# Shaping a nanobody interface against Immunity protein 51

The target, Immunity protein 51: MTEAIDHADLAPLSLFDTSPGNYSLILSDNHFAEAADLFEAAGQEVSGYCWDAVAHTAVRVHAPELADRIGGFDPEAGMMCVYGNDEAALRELGLILSGAFHDRAKLAALIEVTDPGDWD

The starting nanobody, numbered sequentially along its chain: QVQLQESGGGLVQAGGSLRLSCAASGNTSNIIASGWYRQAPGKEREFVAGILGSGGTFYADSVKGRFTISRDNAKNTVYLQMNSLKPEDTAVYYCAVYDVELLYSSDDYPYWGQGTQVTVSS

Backbone model:
């Protein structure tokens, strides 16, 4: 994993330069406990897949223009991961997700409007 | 626009109970989540309890087992049943609702009520 880009405003998400011109935005499982009860209220056991579903929703609701600027989504049970070659796009998504992480009402609202098919 | 009116606050002895109500009016068909926050003197506003449009509930650790959030959709009203009250629960309690249309704007703050005072004496 390459050097982390300064992302104090993105905490607890991390934005990494994974190779020249390629970036990854991640949220690791050491931060999953804080929102576990919100995901449980929606019938979901918190995971990287759950946060991936929220990331898809955030793009759809807040910033649909990012969809064409994101390279892809590569979640695991222990990690949400969004990657691409457009650092600004990933940073913008990271700011939205960081805002949701710190605002339980905003996160609950994103969870409520998440497409049920995206939870898998 | 959504208008929120809290009620049910007051003075109660420690160990007692109160039930707060938050009545929503206006364009309420797009409310997707509701909740209660509180702010004690000299402290920042903190989350207390929330309920999803789908009915799931979630709570701050400090109130789990003592407080229950519920909703009556016919009345567009959210309730907070507060049992086993402690002096530490003393605060102004604010209702908040999240409208789906606020998610589509750069100003995605919830609608807030004006607050109702809860005072728990020891």

All structures and binding effects described here were computed rather than measured.

## The CDR loops and the target's helices

The first mutant changed binder leucine 52 to arginine, phenylalanine 58 to histidine and leucine 103 to valine. Leu52 had packed against target Ala41, Ala42, Ala108 and Glu112, and Phe58 against target Asp37, Leu38, Arg104 and Ala108. Leu103 had touched target Val61, Ala109 and Val113. With these installed, the binder was predicted to be far inferior to the start, which remained the working design. No reliable pose emerged, perhaps because largely nonpolar contacts were handed to polar or shorter side chains.

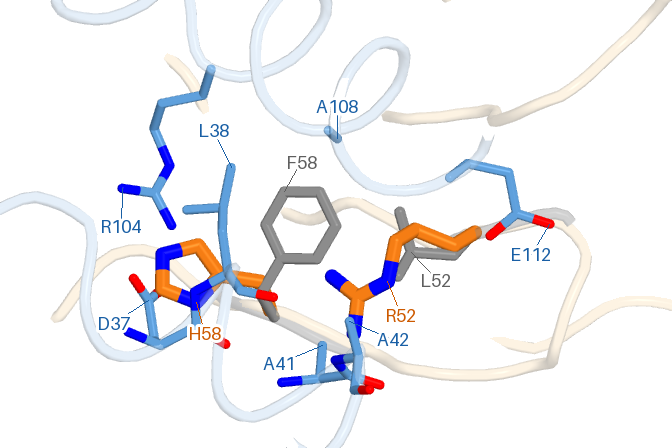
Leucine 52 to arginine and phenylalanine 58 to histidine on the earlier pose, with old side chains gray, new ones orange, and target residues including Leu38 and Glu112 blue. These views use one predicted model apiece and draw its polar contacts as dashes; the description keeps to bonds found in a majority of the models.

Next came isoleucine 32 to arginine and leucine 103 to lysine, at positions that had both touched target Ala109 and Val113. With these in place, predicted engagement was far worse. The complex could not be modelled confidently, and charged groups probably suited this hydrophobic patch poorly.

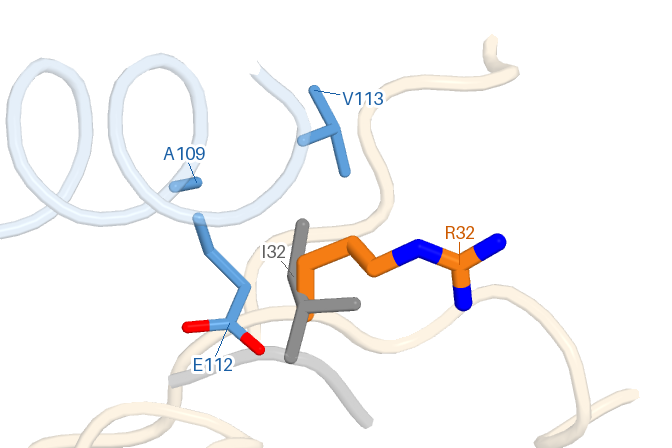
Isoleucine 32 to arginine, near target Ala109, Glu112 and Val113.

Threonine 57 to isoleucine and serine 105 to asparagine altered residues that had only grazed target Ala41 and His62, respectively. Computed affinity fell, and the pose was uncertain. Such marginal contacts did not explain the loss.

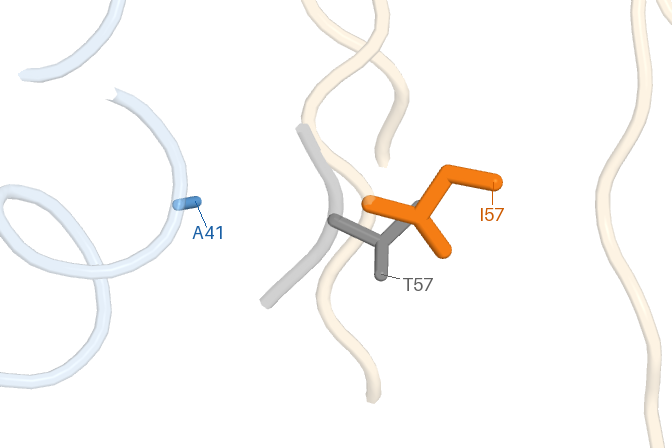
Threonine 57 to isoleucine, beside target Ala41.

Leucine 52 to tyrosine, phenylalanine 58 to histidine and tyrosine 59 to leucine all lay in CDR2. The first two positions had shared target Ala108, while Tyr59 had brushed target Asp37 and Arg104. Carrying these, the binder formed a far weaker predicted interaction, with no dependable pose. A ring at 52 may have crowded the helices.

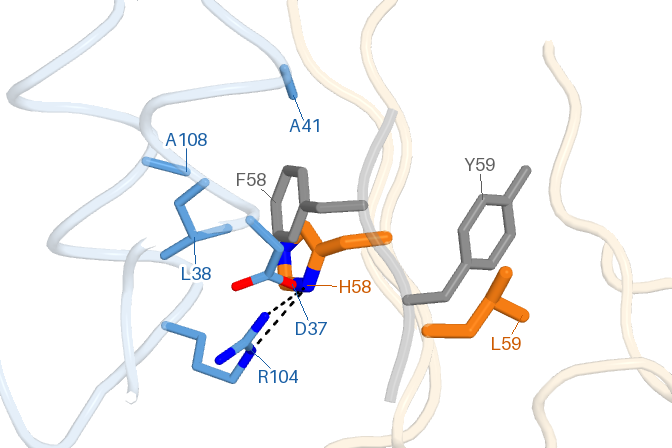
Phenylalanine 58 to histidine and tyrosine 59 to leucine, near target Asp37, Leu38 and Arg104.

Isoleucine 32 to valine trimmed the side chain on target Ala109 and Val113, while phenylalanine 58 to tyrosine added a hydroxyl to the ring on target Leu38. With both installed, the binder was predicted to be superior and became the working design. Val32 kept its contacts and added target Glu112. Tyr58 held target Asp37 and Leu38 but traded Arg104 and Ala108 for Ala41. The loops may have seated more comfortably, though neither mutation could be credited alone.

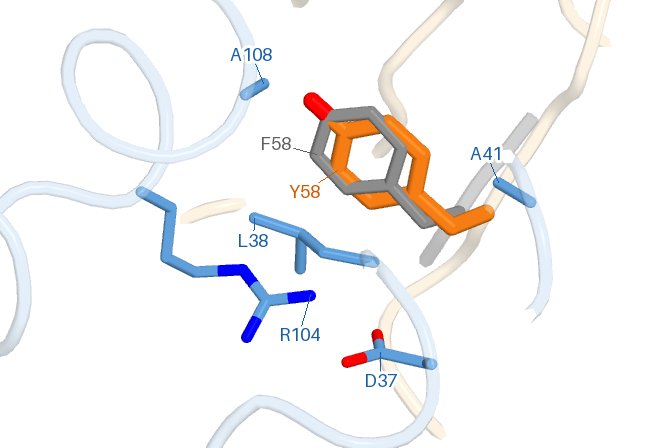
Phenylalanine 58 to tyrosine, among target Asp37, Leu38, Ala41 and Arg104.

Valine 32 to methionine and leucine 52 to valine changed residues that had both leaned on target Glu112 and nearby alanines. With these in place, the target was engaged far worse in the model than by the new working design. No pose was trustworthy. Both replacements were hydrophobic, suggesting that length and branching mattered too.

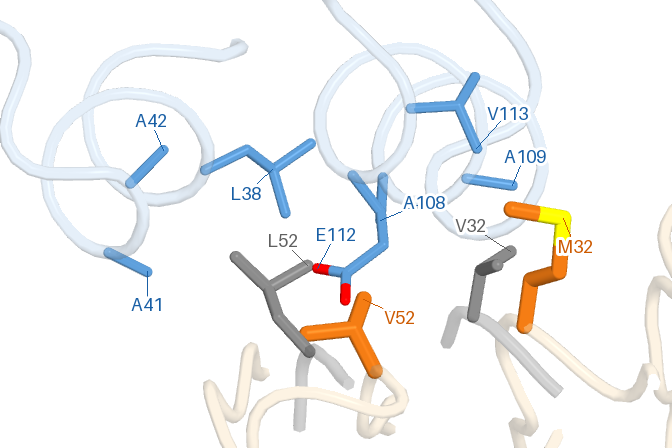
Leucine 52 to valine and valine 32 to methionine, near target Ala41, Ala109 and Glu112.

## The aromatic contacts and Gly56

Tyrosine 58 to glutamate and tyrosine 98 to serine removed rings that had covered, respectively, target Asp37, Leu38 and Ala41, and target Ala105, Lys106 and Ala109. Predicted affinity fell sharply, leaving no convincing pose. Lost packing and repulsion from target Asp37 were plausible causes.

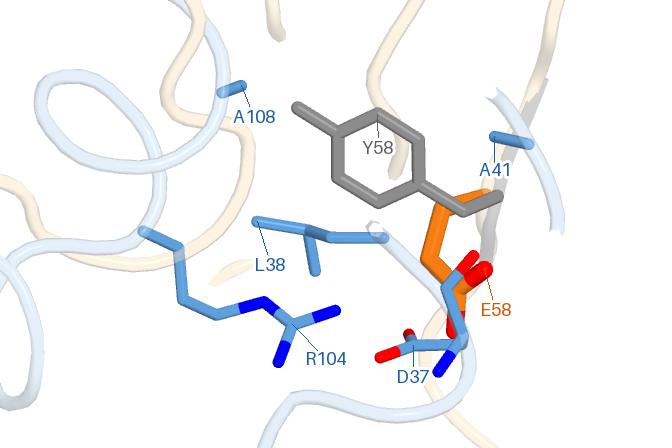
Tyrosine 58 to glutamate on the earlier pose, near target Asp37 and Leu38.

Another mutant combined serine 54 to threonine, glycine 56 to phenylalanine and tyrosine 58 to tryptophan. Ser54 had hydrogen-bonded to target Glu112, while Gly56 had grazed target Ala41 and Tyr58 had rested against it. Carrying these, the binder formed a far weaker computed interaction and could not be placed reliably. CDR2 may have lacked room for the added bulk.

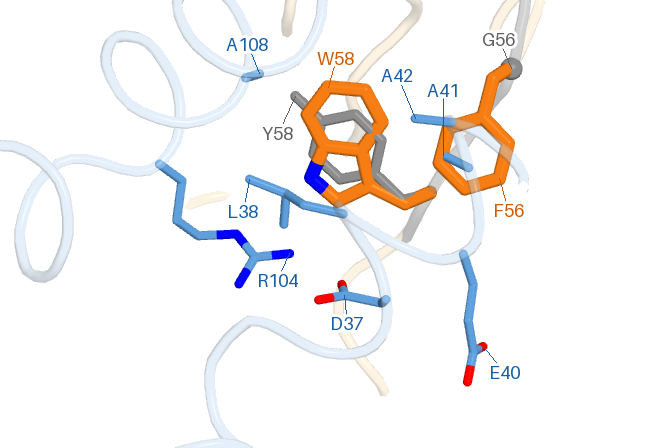
Tyrosine 58 to tryptophan and glycine 56 to phenylalanine on the earlier pose, near target Leu38 and Ala41.

Glycine 56 to histidine, at the edge of target Ala41, was paired with tyrosine 104 to leucine, which replaced a CDR3 ring lying on target Val61. With both installed, the binder was predicted to be far inferior. Its pose was unresolved, and either crowding at 56 or loss of the ring could have been responsible.

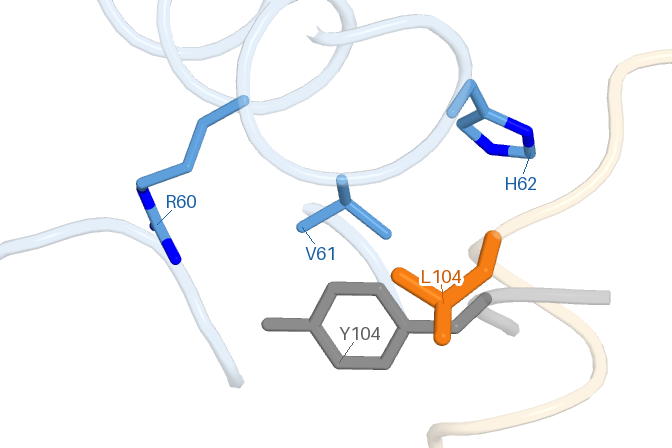
Tyrosine 104 to leucine, beside target Arg60, Val61 and His62.

Tyrosine 98 to histidine and tyrosine 104 to glycine altered the CDR3 rings over target Ala105 and Val61, respectively. With these in place, predicted engagement was worse. His98 retained target Ala105, Lys106 and Ala109, whereas Gly104 only skimmed target Val61 and His62, making lost packing at 104 the likelier cause.

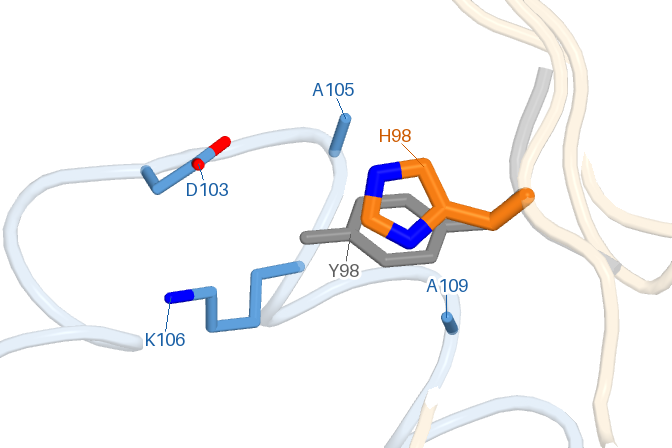
Tyrosine 98 to histidine, near target Ala105, Lys106 and Ala109.

Valine 32 to isoleucine and glycine 56 to alanine each added a carbon, the first against target Ala109, Glu112 and Val113, the second near target Ala41. Modelled affinity fell steeply, with no clear pose. Glycine may have allowed a backbone turn that other residues strained, although Ile32 could also have contributed.

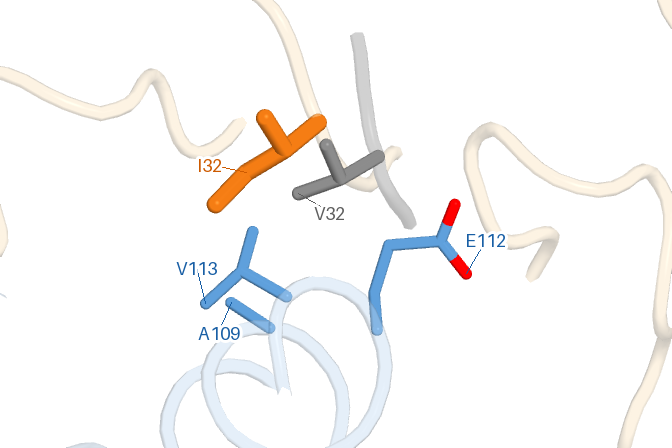
Valine 32 to isoleucine, beside target Ala109, Glu112 and Val113.

Asparagine 30 to glycine accompanied leucine 52 to isoleucine and tyrosine 58 to phenylalanine. Asn30 had made no lasting contact, while the others had shared target Ala41. Carrying these, the binder formed a far weaker predicted interaction. Ile52 and Phe58 both lost target Ala41, and the ring left Asp37 for Arg104 and Ala108. Binder Ala33 gained target Ala109, and framework Tyr37 touched target Ala105 and hydrogen-bonded to Asp103. These additions apparently did not offset the altered CDR2 packing.

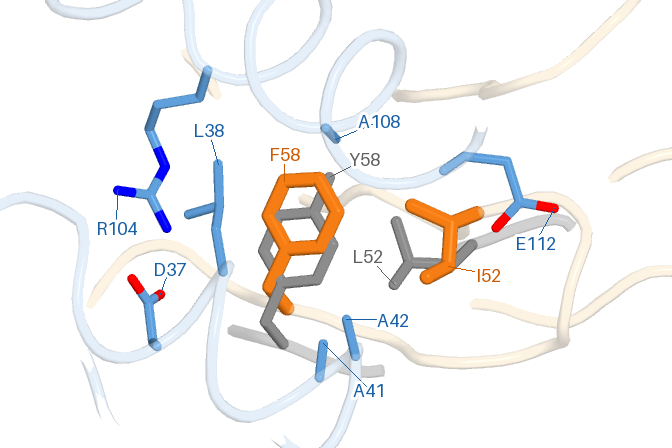
Tyrosine 58 to phenylalanine and leucine 52 to isoleucine, near target Leu38, Ala41 and Ala108.

## The helix face around target Ala109

Glycine 56 to tyrosine, beside target Ala41, came with leucine 103 to asparagine. Leu103 had packed against target Ala109, Leu110 and Val113, with a backbone hydrogen bond to His62. With both installed, the binder was predicted to be far inferior and had no settled pose. A polar amide probably fitted that nonpolar surface badly, and losing Gly56 may have added to the cost.

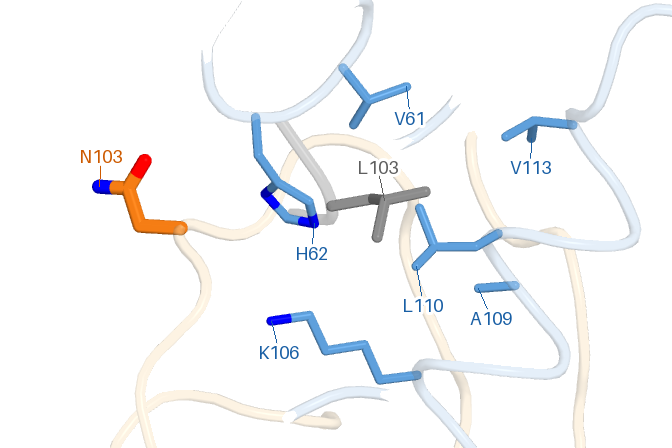
Leucine 103 to asparagine on the earlier pose, near target His62, Ala109, Leu110 and Val113.

Alanine 33 to valine, valine 100 to tryptophan and aspartate 108 to serine followed. Binder Ala33 had lacked a stable contact, Val100 had brushed target Val113, and Asp108 had formed a salt bridge with target Lys106. With these in place, predicted engagement was better, and this mutant became the working design. Val33 packed against target Ala108 and Ala109, while Trp100 and Ser108 made no persistent contact. Binder Ser106 gained a backbone hydrogen bond to target Lys106, though Val32 lost target Glu112 and framework Phe47 lost target Arg104. Filling space over the alanines plausibly outweighed the missing salt bridge, but no mutation was tested alone.

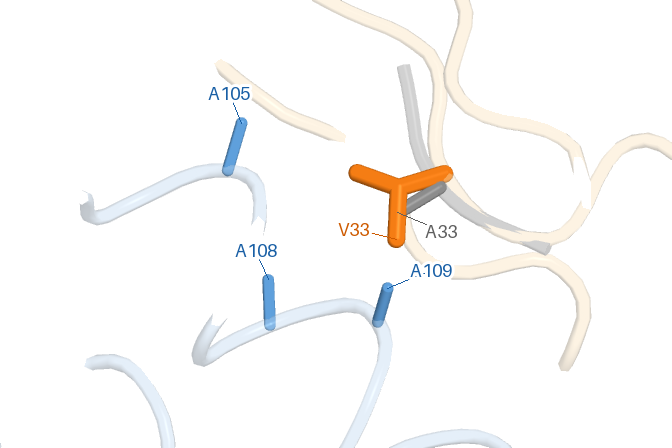
Alanine 33 to valine, near target Ala105, Ala108 and Ala109.

Valine 33 to methionine and leucine 52 to methionine, both on target Ala108, were combined with tyrosine 104 to asparagine, on target Val61. Computed affinity fell sharply. Met33 held only target Ala105, Met52 held only target Ala108, and Asn104 scarcely reached the surface. Binder Tyr98 and Leu103 lost contacts too, suggesting that the longer side chains disturbed the overall fit.

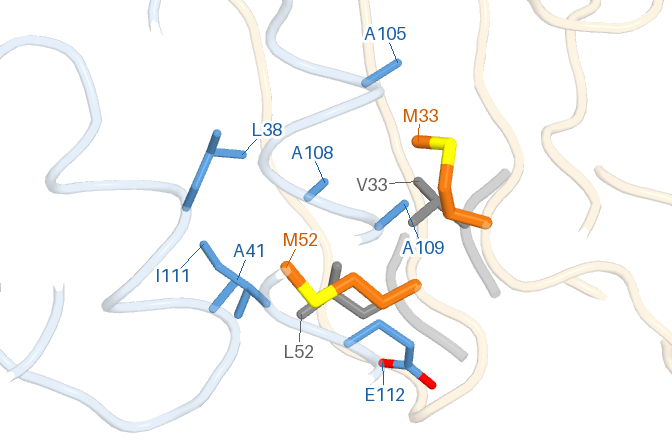
Leucine 52 to methionine and valine 33 to methionine, near target Ala105, Ala108 and Glu112.

## CDR2 between target Glu112 and Leu38

Glycine 53 to serine changed a residue that had grazed target Glu112, and glutamate 101 to arginine changed one without a steady partner. Carrying both, the binder formed a stronger predicted interaction and became the working design. Ser53 made backbone and side-chain hydrogen bonds to target Glu112, which Val32 touched again. In CDR3, Trp100 gained target Val61, Leu103 exchanged target Val61 and Val113 for Lys106, and Tyr98 lost that lysine. A hydroxyl donating to the carboxylate was a likely benefit, although Arg101 may also have suited this acidic target.

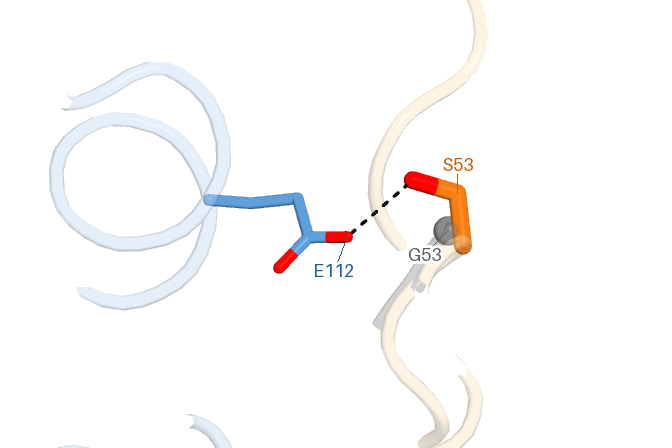
Glycine 53 to serine, beside target Glu112.

Valine 32 to isoleucine and tyrosine 58 to phenylalanine restored the starting residues. Val32 had touched target Ala109, Glu112 and Val113, and Tyr58 had touched target Leu38. With these installed, the binder was predicted to be far inferior. Ile32 lost target Glu112, and Phe58 added target Ala108. Binder Phe47 and Tyr98 gained contacts while Trp100 and Leu103 lost some, so these small changes seemed to shift how the whole nanobody sat.

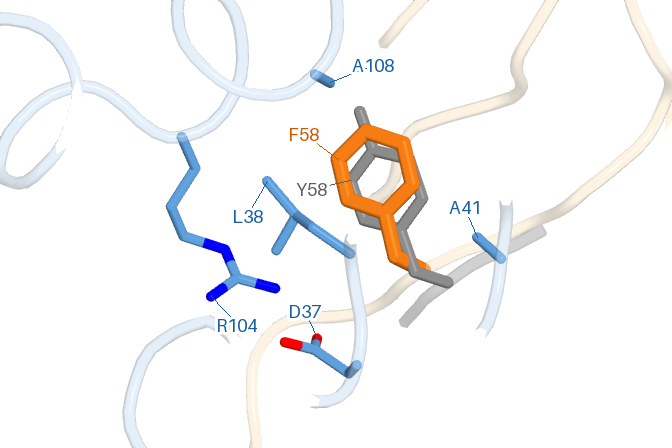
Tyrosine 58 to phenylalanine, near target Leu38 and Ala108.

Valine 33 to leucine, leucine 52 to arginine and tyrosine 58 to phenylalanine replaced residues resting on target Ala108 and Ala109, on Ala41, Ala42 and Glu112, and on Leu38, respectively. With these in place, predicted engagement was far worse, and no credible pose was found. Larger side chains over the alanines may have prevented close approach, despite the possible attraction between Arg52 and target Glu112.

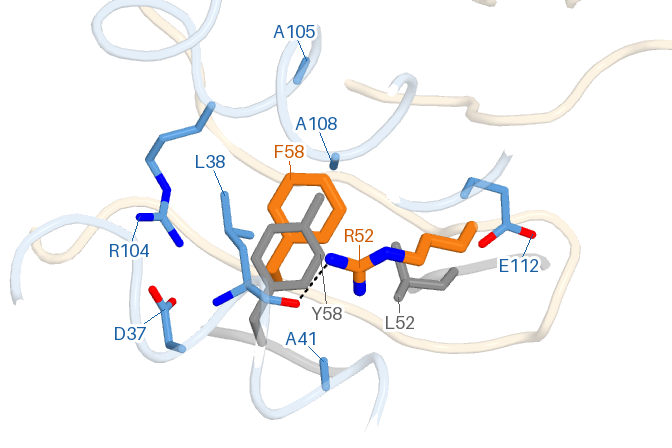
Leucine 52 to arginine and tyrosine 58 to phenylalanine, near target Leu38, Ala41 and Glu112.

## The whole interface

The best design, predicted to bind far better than the start, carried Val32, Val33, Ser53, Tyr58, Trp100, Arg101 and Ser108: QVQLQESGGGLVQAGGSLRLSCAASGNTSNIVVSGWYRQAPGKEREFVAGILSSGGTYYADSVKGRFTISRDNAKNTVYLQMNSLKPEDTAVYYCAVYDWRLLYSSDSYPYWGQGTQVTVSS

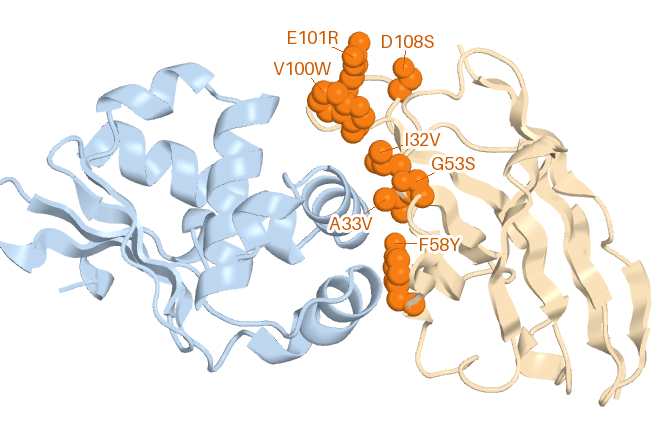
The final complex, with the target pale blue, the binder pale orange and side chains that differ from the start as orange spheres.

The predictions favored compact hydrophobic side chains against the target's alanine-rich helices. In the confidently modelled final complex, binder Val32 and Val33 covered the region around target Ala109, while Leu52 lay against target Ala41, Ala42 and Glu112. Small hydrogen-bond donors, binder Ser53 and Ser54, met that same glutamate. Tyr58, on target Leu38, was preferred to phenylalanine when accompanied by Val32.

In CDR3, the predictions favored aromatic and nonpolar packing. Tyr98 sat on target Ala105, Trp100 on target Val61 and Val113, Leu103 on target Lys106, Ala109 and Leu110, and Tyr104 on target His62, Ile96 and Lys106. The salt bridge from binder position 108 appeared dispensable.

The predictions disfavored mutants that replaced binder Leu52 or Gly56, went larger than valine at 32 or 33, put a shorter, polar or charged residue at 103, or removed the tyrosines at 58, 98 or 104. Because every mutant combined mutations, these preferences were inferences from recurring patterns rather than isolated effects.